The surface this nanobody covers on its target, a DUF2288 family protein from Gammaproteobacteria, is largely helical and rich in acidic side chains. Beside them lies a mostly hydrophobic patch assembled from helix, strand and loop. Every structure and binding effect described here is predicted, and none has been measured.

Target sequence: MTDDLSQLIAEEKAKILAQTALIDWPALEKFYAQGKIILVDQSVNLVDVAYHLTLNNDDVIEQLISAELLTREFNPQAKRWHETQQQVWCVVIKPWVLVQATKD

Starting binder sequence: EVQLQESGGGLVQAGGSLRLSCAASGRSIRAYLMGWFRQAPGKEREFVAEISVLGSVTYYADSVKGRFTISRDNAKNTVYLQMNSLKPEDTAVYYCAARSWVRPLYKYWGQGTQVTVSS

Folding the sequences together gives this model.
């Protein structure tokens, strides 16, 4: 029972990982202007966040928002990314575009 | 999980004013949009007001626009509804509610506070 669930979770996360790409920030700026981008803090796993979002696991997502690990408004960071032509990790979980800085 | 508790309801004469408070616990409301709804006997629950996460944007039902003001104090974890120029039609149980910006539907609800407006 728990092994079957773990396998399903791993398979779904692998699908999300396969959809994750490194994208130049200027290519995403229109989505930021539309309010469609969620910035994921570097301290959390991007694929894990995307997974919870696909499940509508709102309790986990709300905890991350409350901890300021997810945000939609990051104008200072977006300006810096524009200036530096930053690449970011990106995965689309409709209607959202999740992004994360590449720095570890 | 957010727990919401309304207070400040009561009996008031038409034309009077009343201020409702909604105290939140469990989590800070800073991450949530907050709203007020009401339900009169025999009617469906209806939207009254909503305030954005930062408090900069407010929305009101047409029936209360200009008379009611929603506000929030994130430091006190509290949301308010100032109700002026009250009418008998405003008689209802008033509910505080919260939603995250990720979803459009309100998830957390208070138990409600009765407001009765006499003519």

Residues are numbered sequentially along each chain, not by an antibody scheme. At the start, the binder's CDR1 and CDR3 loops meet target Asp58, Asp59, Glu62 and Glu68, while CDR3 also lies against target Ile38, Ile61, Ile65 and Trp96. Each round alters the running best, initially the starting binder.

The first round makes Tyr32→His in CDR1, where the binder's tyrosine rests against target Glu62 and hydrogen-bonds to it. With this replacement, predicted affinity falls. The variant has no reliable pose from which to read contacts, but histidine's smaller, more polar ring may fill the space less well.

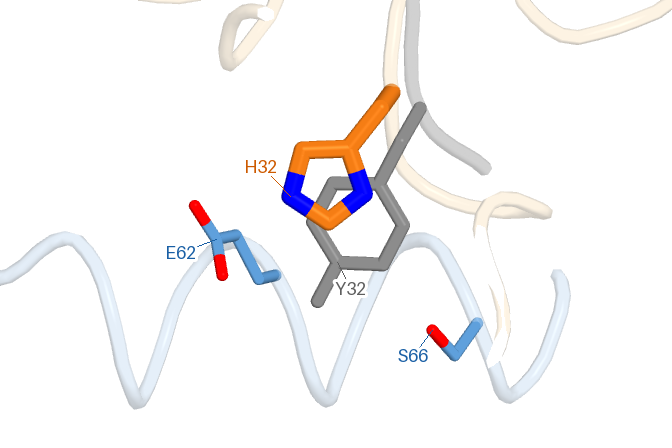
Tyr32→His near target Glu62 and Ser66, with the old side chain in gray, the new one in orange and target residues in blue. These views use one predicted model apiece and draw its polar contacts as dashes; the text follows the consensus of the predictions, so the two can differ.

Next comes Arg30→Lys, at a CDR1 residue that forms a salt bridge with target Glu68. Swapped into the running best, the change boosts predicted binding, and it is carried forward. Lysine keeps the positive charge and the same bridge, so the contacts do not explain the gain.

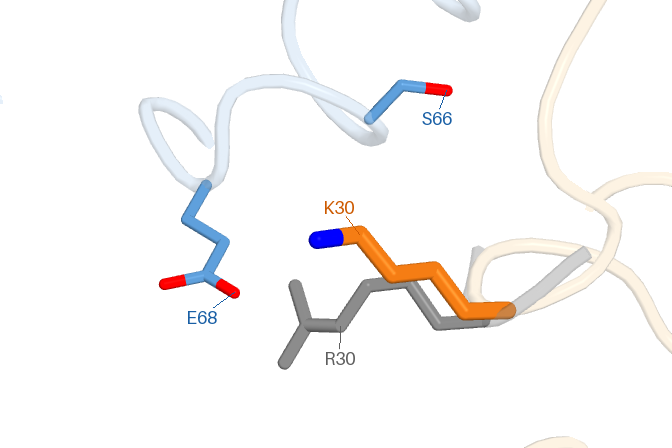
Arg30→Lys near target Ser66 and Glu68.

Round three tries Ala31→Tyr + Ser100→Glu + Tyr108→Glu. Binder Ala31 grazes target Ile65 and Ser66, while Ser100 and Tyr108 lie against target Glu62, the tyrosine also hydrogen-bonding to it. Compared with the running best, the variant's computed binding is judged far worse. Its placement is uncertain. New carboxylates beside Glu62 would probably be repelled, though the bulk added at position 31 could also matter.

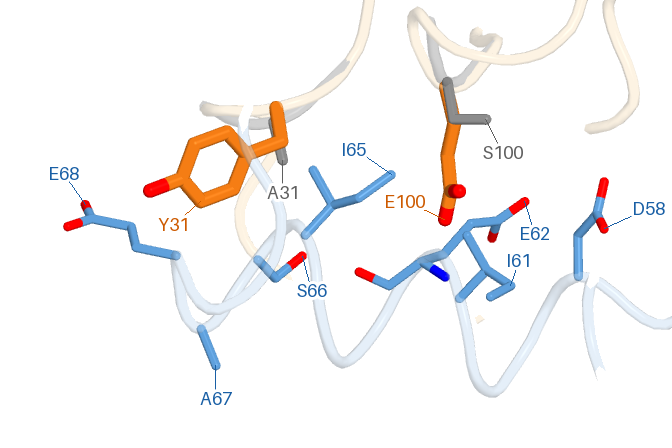
Ala31→Tyr and Ser100→Glu, overlaid on the earlier pose near target Glu62, Ile65 and Ser66.

Lys30→Tyr + Tyr32→Arg + Val102→Lys alters the binder's bridge to target Glu68, its ring against target Glu62, and a CDR3 valine touching target Ile61 and Trp96. Predicted affinity drops sharply, and no dependable pose emerges. Removing a salt bridge and pushing a charge into a hydrophobic patch are both plausible costs, since even an acidic target does not suit lysine everywhere.

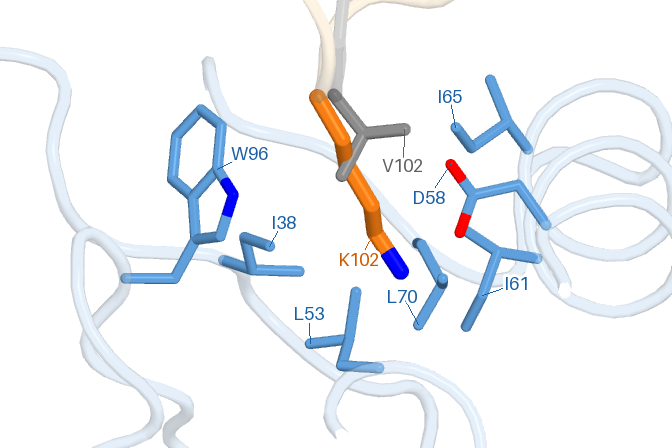
Val102→Lys, overlaid on the earlier pose near target Ile61, Ile65 and Trp96.

Round five stays within CDR3 with Val102→Thr + Arg103→His + Tyr108→Gly. The valine contacts target Ile61 and Trp96, the arginine pairs with target Asp58, and the tyrosine hydrogen-bonds to target Glu62. Together the changes severely impair modelled binding and leave the complex poorly defined. Threonine adds polarity, histidine is mostly uncharged and glycine has no side chain, so any of them may contribute.

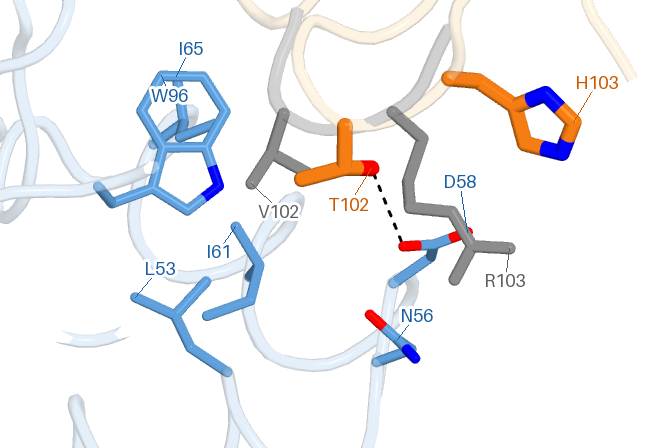
Val102→Thr and Arg103→His near target Asp58, Ile61 and Trp96.

Ser100→His + Trp101→Leu + Lys107→Glu follows. Binder Ser100 touches target Glu62 and Lys107 forms a salt bridge with it, while Trp101 covers target Ile38, Ile65, Thr71, Arg72 and Trp96. The variant's predicted binding is judged far worse, with no trustworthy pose. The charge reversal near Glu62 and the loss of the large ring are both suspects.

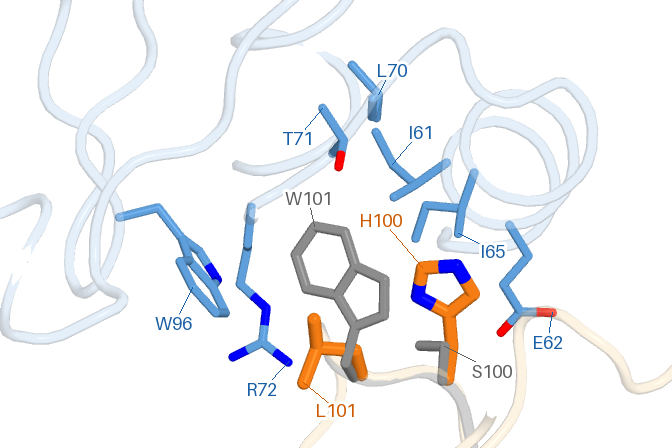
Trp101→Leu and Ser100→His, overlaid on the earlier pose near target Glu62, Ile65 and Trp96.

Round seven makes Trp101→Ile alone, at the binder residue spanning that patch around target Ile38, Ile65 and Trp96. Predicted affinity falls steeply, and the binder cannot be placed with confidence. Hydrophobicity alone seems insufficient: isoleucine is short and branches close to the backbone, so it may not reach across the patch.

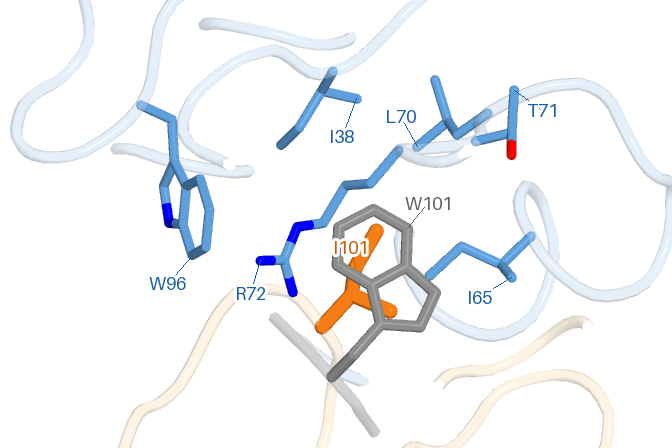
Trp101→Ile near target Ile38, Ile65, Arg72 and Trp96.

Round eight combines Arg27→Lys + Ser56→Thr + Trp101→Met. Binder Arg27 bridges to target Glu62, Ser56 in CDR2 has no lasting target contact, and Trp101 covers the hydrophobic patch. Swapped into the running best, the set improves predicted binding, and all of it is kept.

The pose shifts. Lys27 retains the bridge to Glu62. Met101 lies against target Ile38, Ile65, Leu70, Thr71 and Arg72, giving up Trp96 but adding a backbone hydrogen bond with Arg72. CDR2 now engages target Glu73 through hydrogen bonds from Thr56, Ser52 and the Val53 backbone, and binder Lys30 bonds to the backbone of target Ser66. In exchange, binder Lys107 loses its bridge to Glu62, Tyr108 loses its hydrogen bond, and Arg103 no longer packs against target Asp58, though they still pair by charge. A long, flexible methionine may let the binder settle differently, but no single replacement can take the credit.

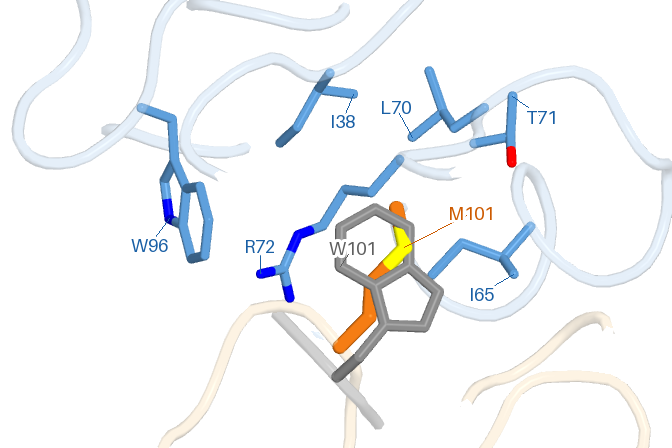
Trp101→Met near target Ile38, Ile65, Leu70, Thr71 and Arg72.

Lys27→Asp then reverses the charge of the binder residue paired with target Glu62. Against the new running best, computed binding is judged far worse. No firm pose results, and the likely cause is that an attraction has become a repulsion.

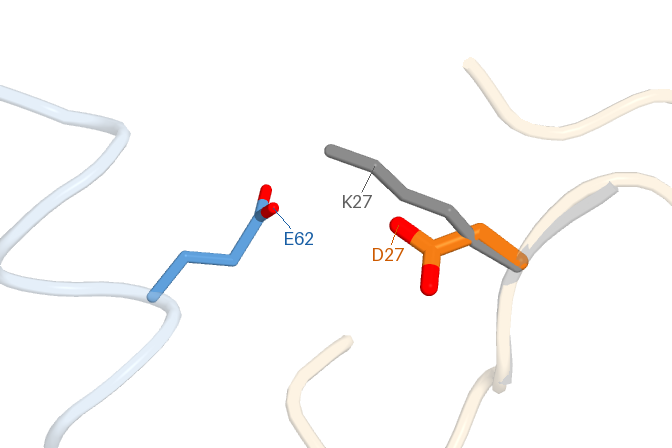
Lys27→Asp, overlaid on the earlier pose near target Glu62.

Round ten pairs Ser52→His + Arg103→Lys. The serine hydrogen-bonds to target Glu73, while the arginine bridges to target Asp58 and both touches and hydrogen-bonds to target Asn56. Predicted affinity falls a long way, and the binding mode is unresolved. Histidine may crowd Glu73, or lysine may fail to reproduce the reach of arginine's broad guanidinium group.

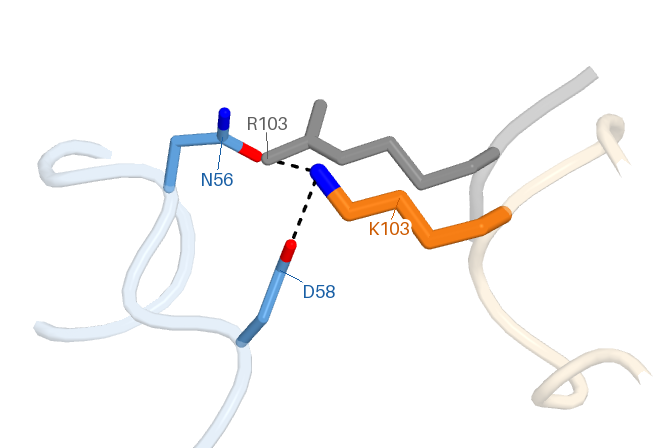
Arg103→Lys near target Asn56 and Asp58.

Ser52→Asp changes only the binder hydroxyl that bonds to target Glu73. The replacement strongly impairs modelled binding and yields no convincing pose. Aspartate normally cannot donate a side-chain hydrogen bond, and it would probably repel the glutamate.

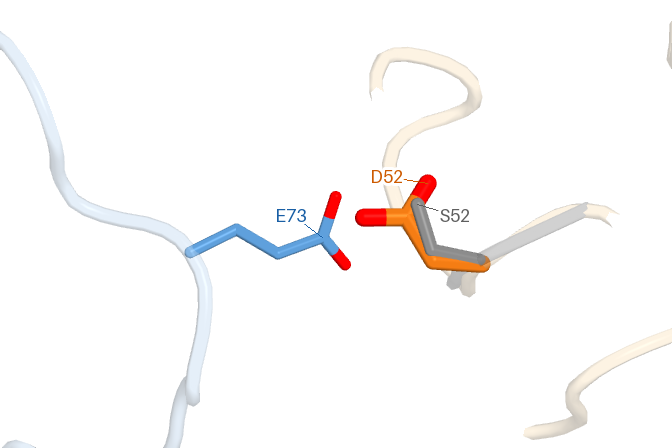
Ser52→Asp, overlaid on the earlier pose near target Glu73.

Round twelve introduces Lys27→Asn + Ala31→Arg + Met101→Asn. The lysine pairs with target Glu62, the alanine touches target Ile65, and the methionine spans the patch around target Ile38 and Leu70. Predicted binding is judged far worse, and the placement is unreliable. Lost charge, crowding at position 31 and a polar group in the patch could each be responsible.

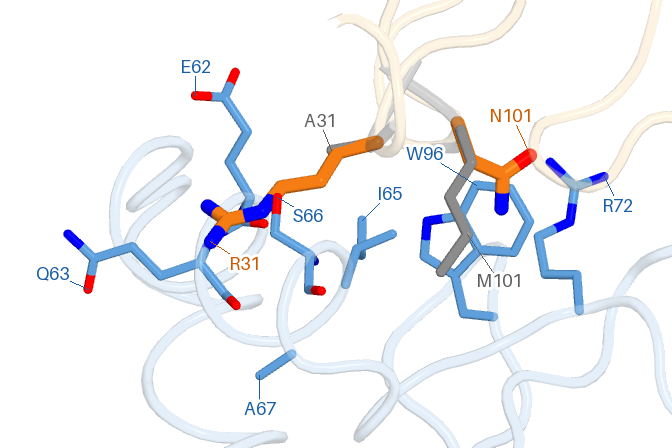
Met101→Asn and Ala31→Arg, overlaid on the earlier pose near target Glu62, Ile65 and Arg72.

Arg103→Thr singles out the binder's link to target Asn56 and Asp58. With it, predicted affinity drops heavily and no clear pose is found. Threonine is short and neutral, so it presumably cannot maintain that link.

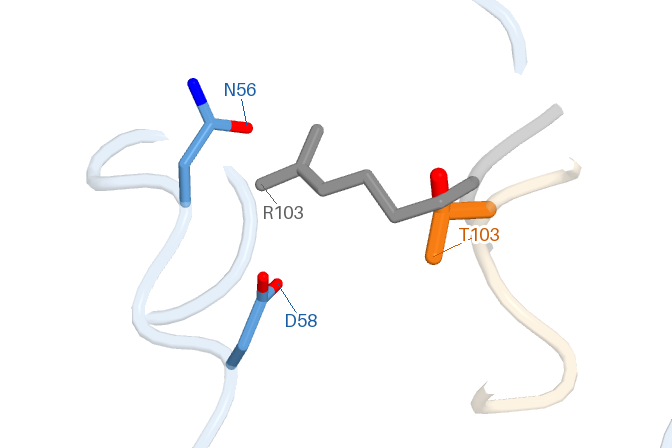
Arg103→Thr near target Asn56 and Asp58.

Val53→Trp + Leu54→Asn alters CDR2 residues that make backbone hydrogen bonds with target Glu73, which the leucine also leans against. The pair greatly weakens computed binding, leaving the pose in doubt. Backbone bonds depend on loop shape, which a bulky tryptophan or the loss of leucine's packing might disturb.

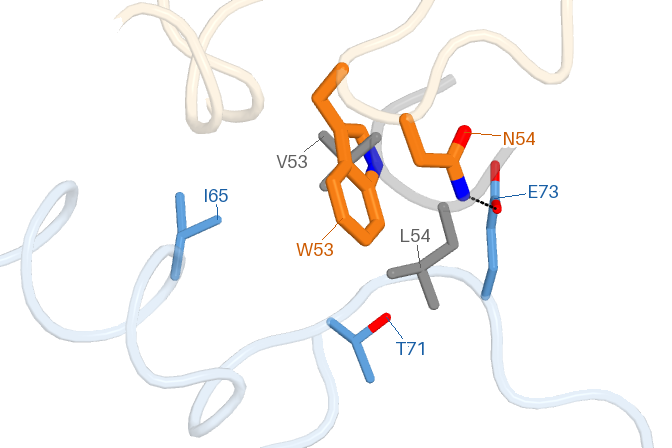
Val53→Trp and Leu54→Asn near target Ile65, Thr71 and Glu73.

Round fifteen tests Tyr32→Phe + Val102→Asp. The tyrosine touches and hydrogen-bonds to target Glu62, and the valine now sits among target Leu53, Ile61 and Trp96. The variant's predicted binding is judged far worse, without a credible pose. Burying a carboxylate among hydrophobic residues is the likelier cost, although this round cannot separate the replacements.

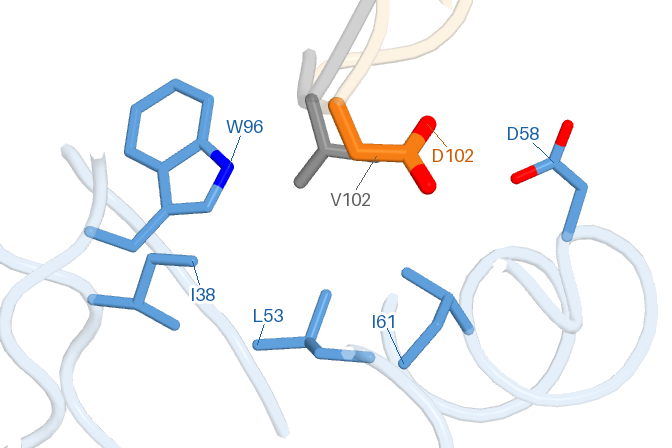
Val102→Asp, overlaid on the earlier pose near target Leu53, Asp58, Ile61 and Trp96.

Leu54→Gly + Thr56→Ser + Val102→Ile changes binder residues that hydrogen-bond to target Glu73, along with the valine against target Leu53, Ile61 and Trp96. Predicted affinity falls sharply, and the binder's position is unsettled. Trimming CDR2 may loosen its hold on Glu73, or the extra carbon at position 102 may not fit.

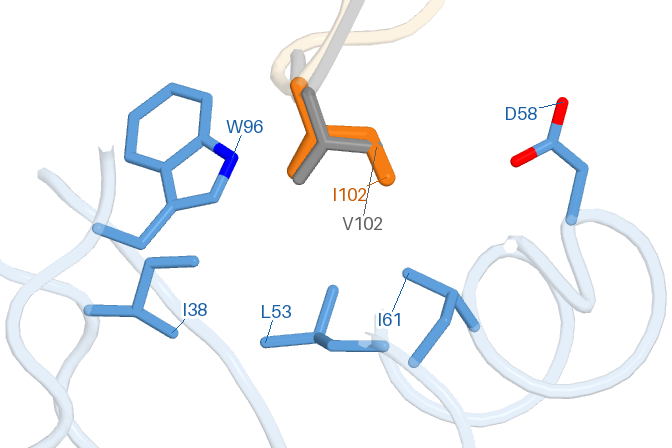
Val102→Ile near target Leu53, Ile61 and Trp96.

Round seventeen makes Tyr32→Phe + Val57→Tyr. Binder Tyr32 lies against and hydrogen-bonds to target Glu62, while Val57 only brushes target Glu73. Swapped into the running best, the pair boosts predicted binding and is carried forward. Phe32 loses the hydrogen bond but keeps the packing. Tyr57 rests on Glu73 and hydrogen-bonds to target Asn75, and binder Thr56 now packs against Glu73 too. The wider CDR2 contact plausibly drives the gain, though neither replacement is tested alone. Phenylalanine is tolerated here, which further implicates Val102→Asp in round fifteen.

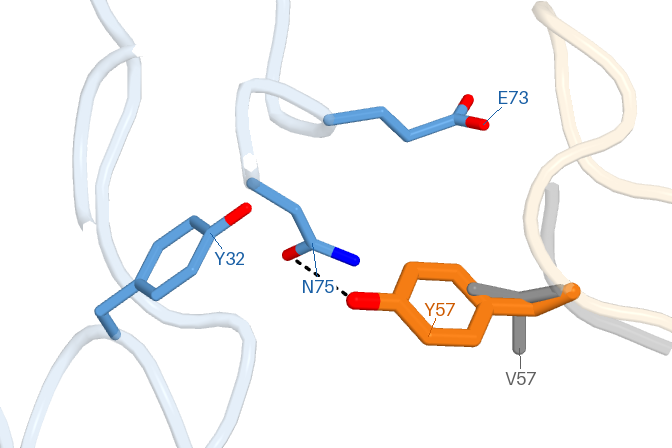
Val57→Tyr near the target's Tyr32, Glu73 and Asn75.

Val53→Ile + Gly55→His + Met101→Thr comes next. The valine makes a backbone hydrogen bond with target Glu73, the glycine skims that residue, and the methionine covers the hydrophobic patch. Modelled binding is judged far worse, with no secure pose. Threonine may be too short for the patch, and replacing glycine could strain the CDR2 turn.

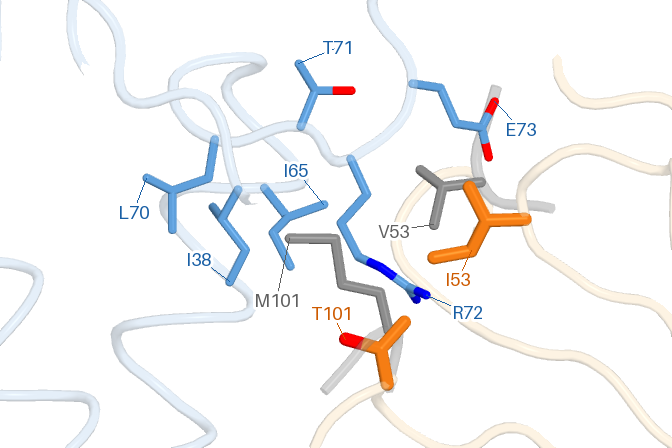
Met101→Thr and Val53→Ile near target Ile38, Ile65, Leu70 and Glu73.

Round nineteen joins Ser52→Asp + Val102→Ala, changing the hydroxyl bonded to target Glu73 and the valine touching target Ile61 and Trp96. Predicted affinity falls steeply, and the complex is again ill-defined. Ser52→Asp was very costly by itself, so little can be concluded about alanine.

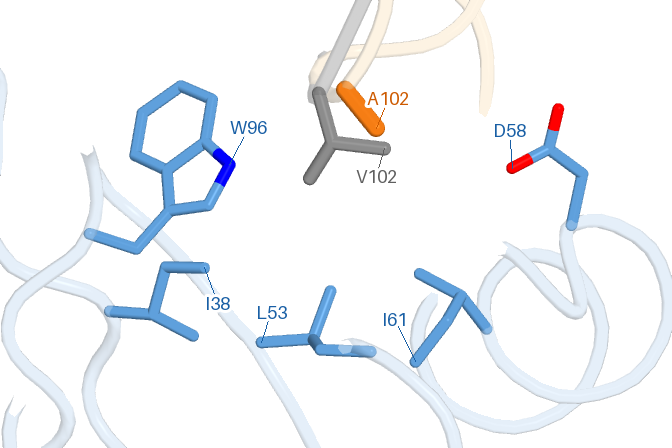
Val102→Ala, overlaid on the earlier pose near target Leu53, Ile61 and Trp96.

The best design overall is that of round seventeen, carrying Arg27→Lys + Arg30→Lys + Tyr32→Phe + Ser56→Thr + Val57→Tyr + Trp101→Met. It is predicted to bind far better than the starting nanobody, with moderate confidence in the modelled interface.

Final binder sequence: EVQLQESGGGLVQAGGSLRLSCAASGKSIKAFLMGWFRQAPGKEREFVAEISVLGTYTYYADSVKGRFTISRDNAKNTVYLQMNSLKPEDTAVYYCAARSMVRPLYKYWGQGTQVTVSS

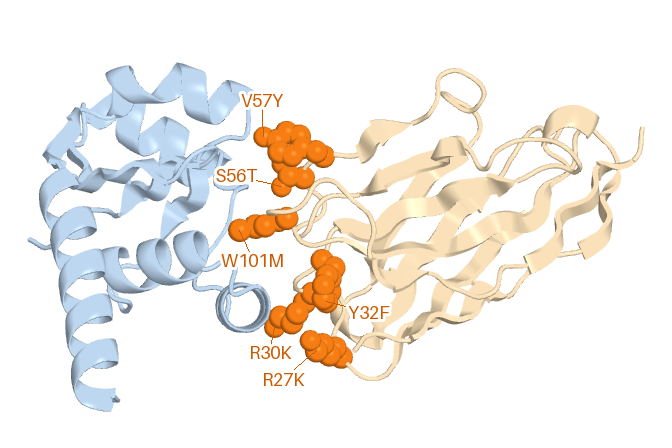
The whole final complex, with the target in pale blue, the binder in pale orange and side chains that differ from the start as orange spheres.

Against this target, the predictions favor positive charges facing the acidic residues: binder Lys27 for target Glu62, Lys30 for target Glu68, and Arg103 for target Asp58 and Asn56. Nearby they favor a small residue at binder position 31 and a six-membered aromatic ring at 32, whose hydroxyl appears dispensable. The hydrophobic patch suits a long nonpolar side chain at binder position 101, methionine in the best design, with valine at 102 against target Ile61 and Trp96. Target Glu73 is held by the CDR2 backbone and the hydroxyls of Ser52 and Thr56, with binder Tyr57 reaching on to target Asn75.

The clearest things to avoid, because single replacements show their predicted cost, are aspartate at binder positions 27 and 52, histidine at 32, isoleucine at 101 and threonine at 103. Polar or charged side chains at 101 and 102, and extra bulk at 31, 52, 53 and 55, also look unfavorable, but that evidence comes only from combined replacements.